# Reading a nanobody's interface with a VapC toxin

The target is a type II toxin-antitoxin system VapC family toxin from Chromatiaceae.

Target sequence: MFVLDTDVLSLYLRGDRRLLLRLRAMPTAQPTTTIVTVQEMLQGRLAQVRRARTGHDRVSAYAWLQRTVEVLSGLLILPFDDAAEAEFSALSAGHLRLGSQDGKIAAIALSRRAILVSRNLQHFQSIPALRVQDWTVDEPLA

Starting nanobody, numbered sequentially rather than by an antibody scheme: QVQLVESGGGLVQAEGSLRLSCLVSGDLLFFILLGWYRQAPGKQREFVARIFSGGYIKYADSVRGRFTISKDNSKKTLYLQMGSLQPEDTAVYYCRLIGDDEYWGQGTQVTVSS

Every structure and outcome here is a computed prediction, not a laboratory measurement.

## 1. Candidate F30Q

F30Q is expected to hurt binding. In CDR1, Phe30 lies against the target's Arg17 and Leu21, whereas glutamine only grazes target Gly15 and Leu20. The binder gains a salt bridge from Asp27 to target Arg17 and a hydrogen bond from Ser53 to target Tyr12, but these apparently do not repay the lost nonpolar contact. The starting design remains the parent sequence.

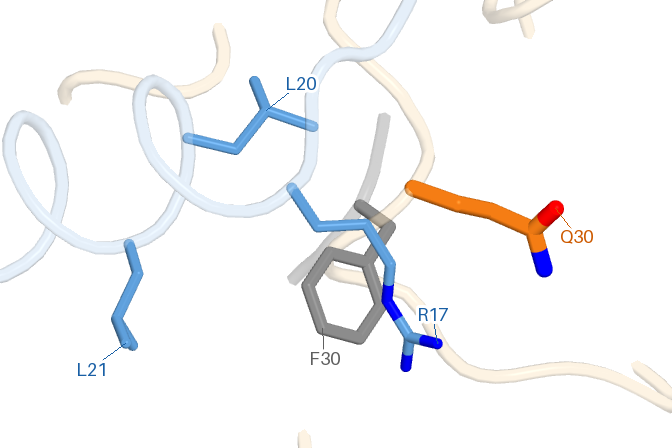
F30Q beside target Arg17, Leu20 and Leu21, with the old side chain in gray, the new one in orange and the target's residues in blue. In every panel, a dashed line is a polar contact in that particular model; the text goes by what most predictions agree on, which may be fewer bonds.

## 2. Candidate F30W, I32L, F52Q

With F30W, I32L and F52Q, predicted binding is much weaker, and no reliable complex emerges. Besides enlarging the binder's Phe30, the swaps reshape Ile32, which nestles among target Tyr12, Leu13, Leu20 and Val71, and put a polar amide in place of Phe52, which covers target Val71, Ser73 and Gly74. Any of these could spoil a close hydrophobic fit.

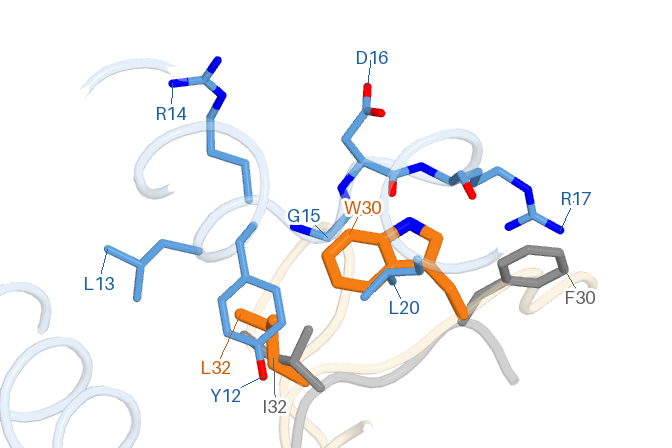
F30W and I32L, overlaid on the parent's pose, near target Tyr12, Leu13, Arg17 and Leu20.

## 3. Candidate L29F, G54E, I98Y

L29F, G54E and I98Y together are expected to hurt greatly. In the parent sequence, Leu29 rests on target Arg24, Ile98 rests on target Arg67, and Gly54 just reaches target Thr28 and Ala29. Two aromatic rings and a new charge may be hard to accommodate, but the candidate's placement is too uncertain to say.

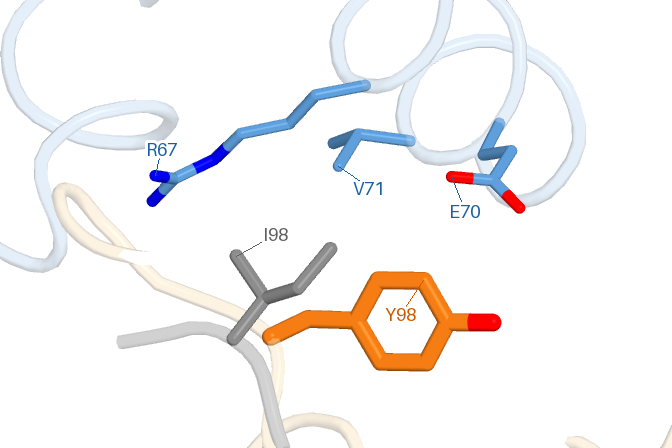
I98Y, overlaid on the parent's pose, near target Arg67, Glu70 and Val71.

## 4. Candidate S53N, I98G, E102R

The S53N, I98G and E102R candidate is expected to be a far weaker binder, with no dependable pose. Asparagine alters the binder side chain next to target Tyr12. In CDR3, glycine removes the side chain that leans on target Arg67, and arginine replaces a nearby negative charge with a positive one. Lost packing and repulsion are both plausible causes.

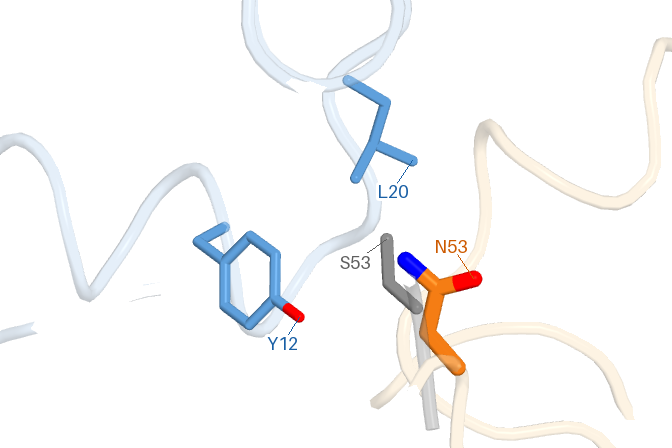
S53N beside target Tyr12 and Leu20.

## 5. Candidate G54Y, Y56E

Predicted binding is weaker with G54Y and Y56E. The binder's new Tyr54 reaches target Ala29, Gln30, Pro31 and Gly74, and hydrogen-bonds to the Gly74 backbone. However, Glu56 keeps little of the contact that Tyr56 made with target Gln30 and Gly74, the pose shifts, and binder Ser53 stops packing against target Tyr12. The gains at one CDR2 position seem outweighed by losses around it, though neither swap is tested alone.

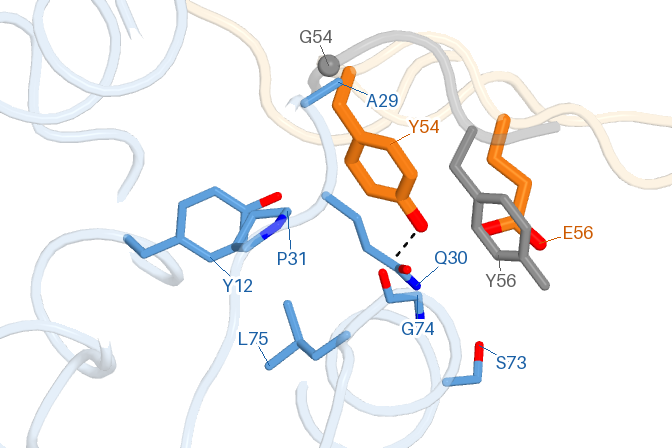
G54Y and Y56E near target Ala29, Gln30, Pro31 and Gly74.

## 6. Candidate L29M, G55H

L29M with G55H is expected to hurt badly, and the binder finds no convincing position. Methionine replaces the branched leucine on target Arg24, while histidine replaces a glycine that skims target Ala29. Glycine permits backbone angles that other residues resist, so CDR2 may be strained, but the contacts do not settle this.

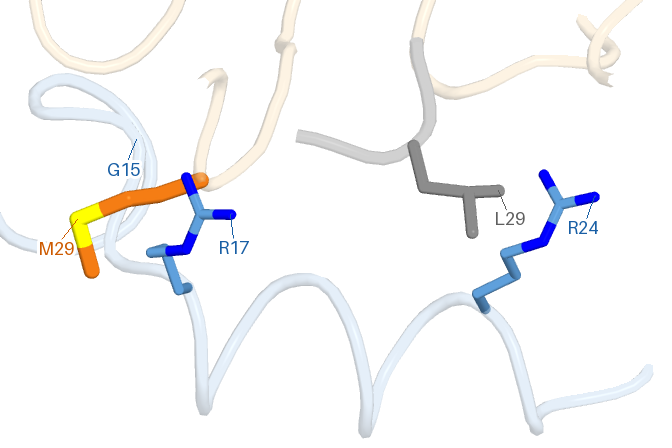
L29M, overlaid on the parent's pose, near target Gly15, Arg17 and Arg24.

## 7. Candidate R50K, I98F, G99L

For R50K, I98F and G99L, predicted binding is far weaker and the pose is unresolved. The binder's Arg50 forms a salt bridge with target Glu70, and lysine keeps the charge but offers less reach and fewer hydrogen bonds. The other swaps add bulk to CDR3, where Ile98 meets target Arg67 and Gly99 sits close to target Leu13, Arg14, Gly15 and Arg67. Crowding there is one possible explanation.

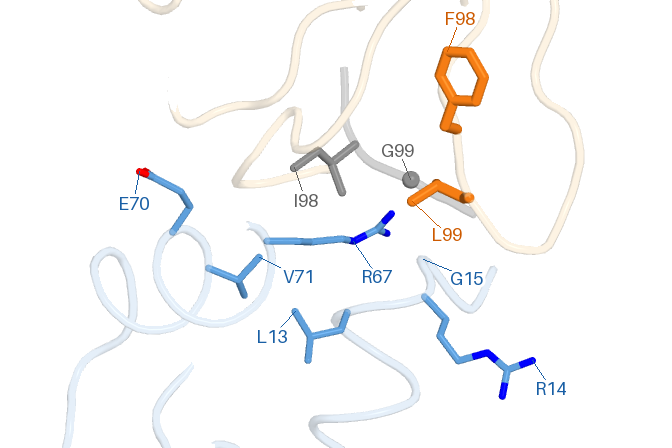
G99L and I98F among target Leu13, Arg14, Gly15 and Arg67.

## 8. Candidate L33R, R50Y

Combining L33R and R50Y is expected to give a much weaker binder. Tyrosine cannot make the parent's salt bridge from Arg50 to target Glu70. The new arginine replaces binder Leu33, which lightly touches that same glutamate, yet no trustworthy complex results. This suggests that a charge cannot simply be moved to another nearby position.

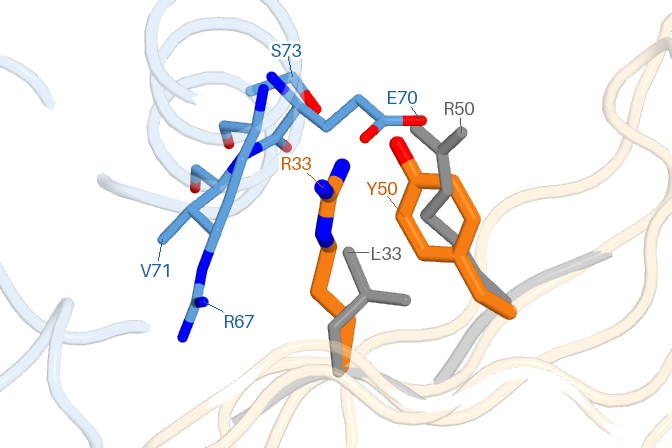
R50Y and L33R, overlaid on the parent's pose, near target Arg67, Glu70 and Val71.

## 9. Candidate F30L, R96F, D100T

F30L, R96F and D100T are expected to hurt severely, leaving the docking uncertain. Replacing binder Arg96 removes the other salt bridge to target Glu70. Threonine takes away a negative charge near target Arg14 and Arg67, and leucine offers target Arg17 and Leu21 less surface than phenylalanine does. The lost bridge is a reasonable suspect, but it is not isolated.

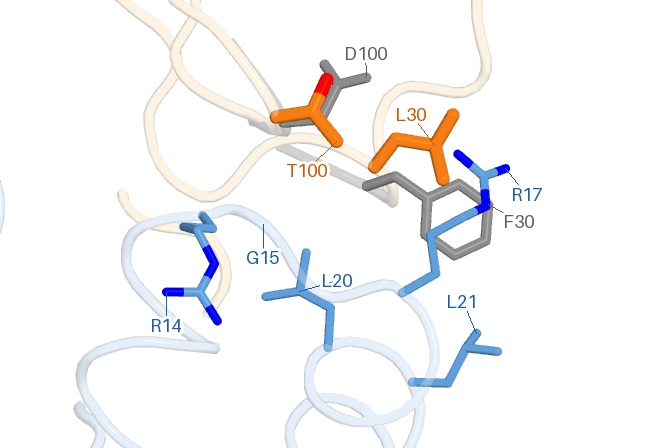
F30L and D100T, overlaid on the parent's pose, near target Arg14, Gly15, Arg17 and Leu21.

## 10. Candidate G99E

G99E alone makes predicted binding much weaker, with no well-defined pose. The binder's Gly99 lies near target Arg14 and Arg67, so charge alone would seem to favor glutamate. More likely, this spot has little room for a side chain or needs glycine's backbone freedom. Either reading also fits the candidate containing G99L.

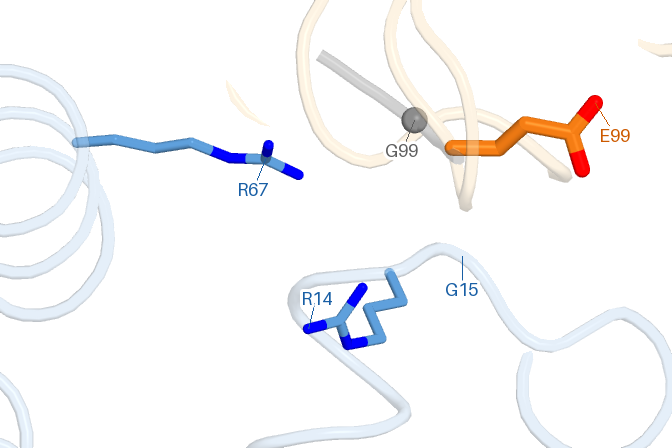
G99E near target Arg14, Gly15 and Arg67.

## 11. Candidate G54L

G54L is expected to help. Where glycine hardly met the target, leucine settles against target Leu23, Arg24, Ala29 and Pro31, probably covering nonpolar surface that was going unused. Binder Tyr56 also picks up target Ala29, and binder Glu102 closes on target Arg67.

There are costs: the binder's Phe30, Ile32 and Ser53 lose their packing on target Leu21, Leu20 and Tyr12, respectively, and its Arg96 comes near the like-charged target Arg67. Even so, the balance is favorable, and this becomes the parent sequence.

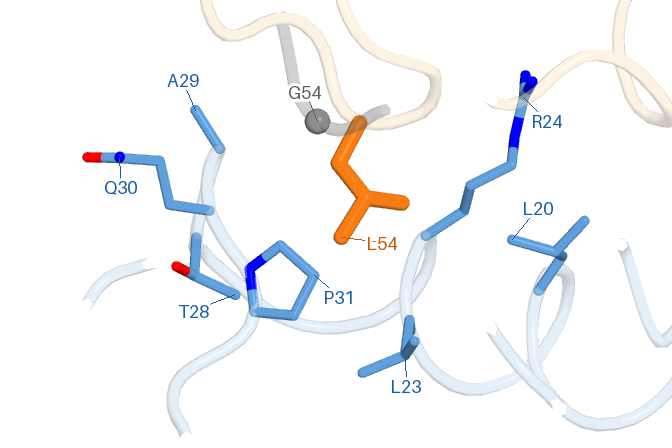
G54L among target Leu23, Arg24, Ala29 and Pro31.

## 12. Candidate F30L, G55V, E102L

Against the new parent sequence, F30L, G55V and E102L are expected to hurt sharply, and the complex is no longer reliably placed. Binder Glu102 both touches target Arg67 and forms a salt bridge with it, which leucine cannot do. Valine restricts the backbone at binder Gly55, and F30L removes the ring lying on target Arg17. Only G54L is carried forward.

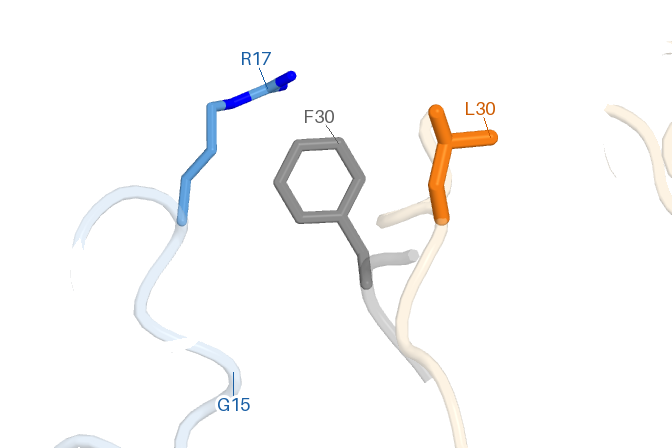
F30L, overlaid on the parent's pose, near target Gly15 and Arg17.

## 13. Candidate F30L, S53T

With F30L and S53T, the nanobody is expected to be a stronger binder. Its Leu30 makes no consistent contact, giving up the hold on target Arg17. Binder Ser53 hydrogen-bonded to target Tyr12, whereas threonine, with its extra methyl group, packs against that residue, as binder Leu54 now does too.

Better coverage of the target's tyrosine may explain the gain, though the swaps are not separated. Since F30L is tolerated here, its companion swaps look more suspect in candidates 9 and 12. Both changes join the parent sequence.

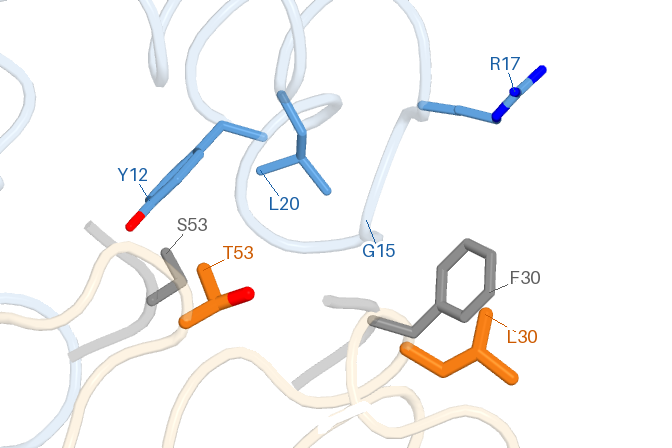
S53T and F30L near target Tyr12, Gly15, Arg17 and Leu20.

## 14. Candidate F52A, K58R

Predicted binding is far weaker after F52A and K58R, and no credible pose remains. Alanine strips away the binder ring covering target Val71 and Gly74, while K58R keeps the charge at a position that only brushes target Ser73. Losing the ring is the likelier cause, consistent with the candidate containing F52Q. The parent sequence is unchanged.

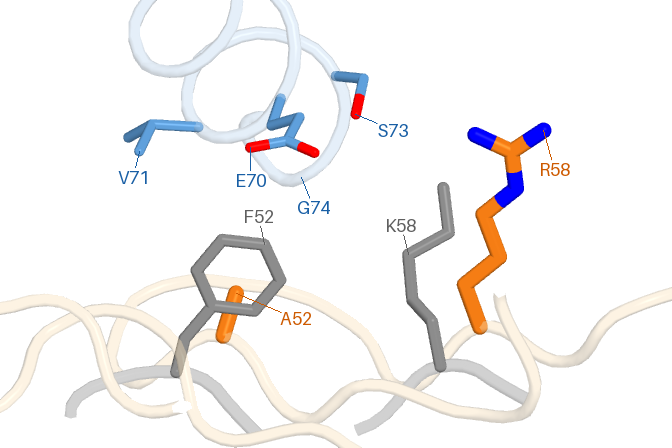
F52A and K58R near target Glu70, Val71, Ser73 and Gly74.

## 15. Candidate L30F, T53M, K58N

L30F, T53M and K58N together are expected to help. The binder's restored Phe30 again lies on target Arg17 and Leu21. Its Met53 keeps threonine's contact with target Tyr12, extends to target Leu20 and Arg24, and makes a backbone hydrogen bond to that arginine. Binder Asn58, like the lysine before it, scarcely meets target Ser73.

Elsewhere in the binder, Leu29 gains a backbone hydrogen bond to target Arg24, Ile32 regains target Leu20, and Arg50 packs against target Glu70. Its Leu54 lets go of target Tyr12 and Leu23, and its Tyr56 of target Ala29. Broader hydrophobic contact plausibly drives the gain, but no single swap can be credited. All three are kept.

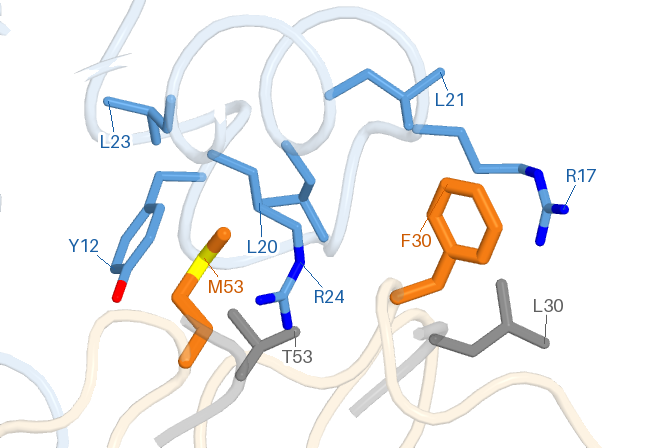
T53M and L30F among target Tyr12, Arg17, Leu20, Leu21 and Arg24.

## What this target wants from a binder

Candidate 15 is the best design overall, differing from the start by S53M, G54L and K58N. Its modelled interface is confident, and its predicted binding is far stronger than the starting nanobody's.

Final sequence: QVQLVESGGGLVQAEGSLRLSCLVSGDLLFFILLGWYRQAPGKQREFVARIFMLGYINYADSVRGRFTISKDNSKKTLYLQMGSLQPEDTAVYYCRLIGDDEYWGQGTQVTVSS

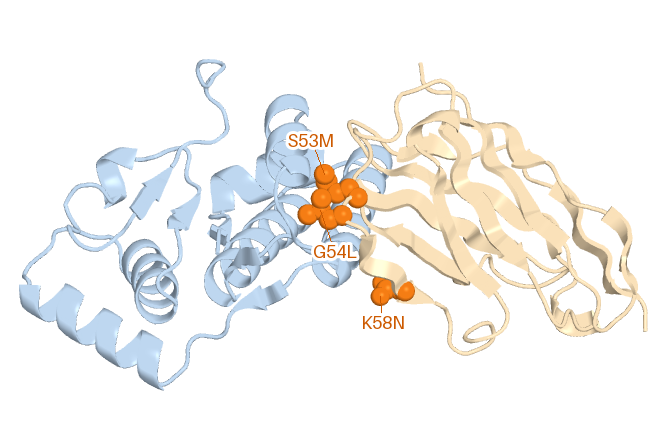
The final complex, with the target in pale blue, the binder in pale orange and side chains that differ from the start as orange spheres.

The predictions favor hydrophobic coverage of the target's helices and neighboring loop. On the binder, that means Ile32 against target Tyr12, Leu13, Leu20 and Val71, a flexible Met53 spanning target Tyr12 to Arg24, and Leu54 along target Arg24 and Thr28 to Pro31. Aromatic rings suit binder positions 52 and 56, around target Gly74, and position 30, on target Arg17 and Leu21, although leucine is tolerated there. The binder's aliphatic Leu29 and Ile98 lie against target Arg24 and Arg67.

The polar anchor is target Glu70, held by salt bridges from binder Arg50 and Arg96 and a hydrogen bond from framework Tyr37.

The predictions argue against glutamine at binder position 30 and against replacing Gly99, even with a seemingly complementary charge. On the less direct evidence of combined swaps, they also favor keeping the binder's Arg50, Phe52, Gly55, Tyr56, Arg96, Ile98 and Glu102.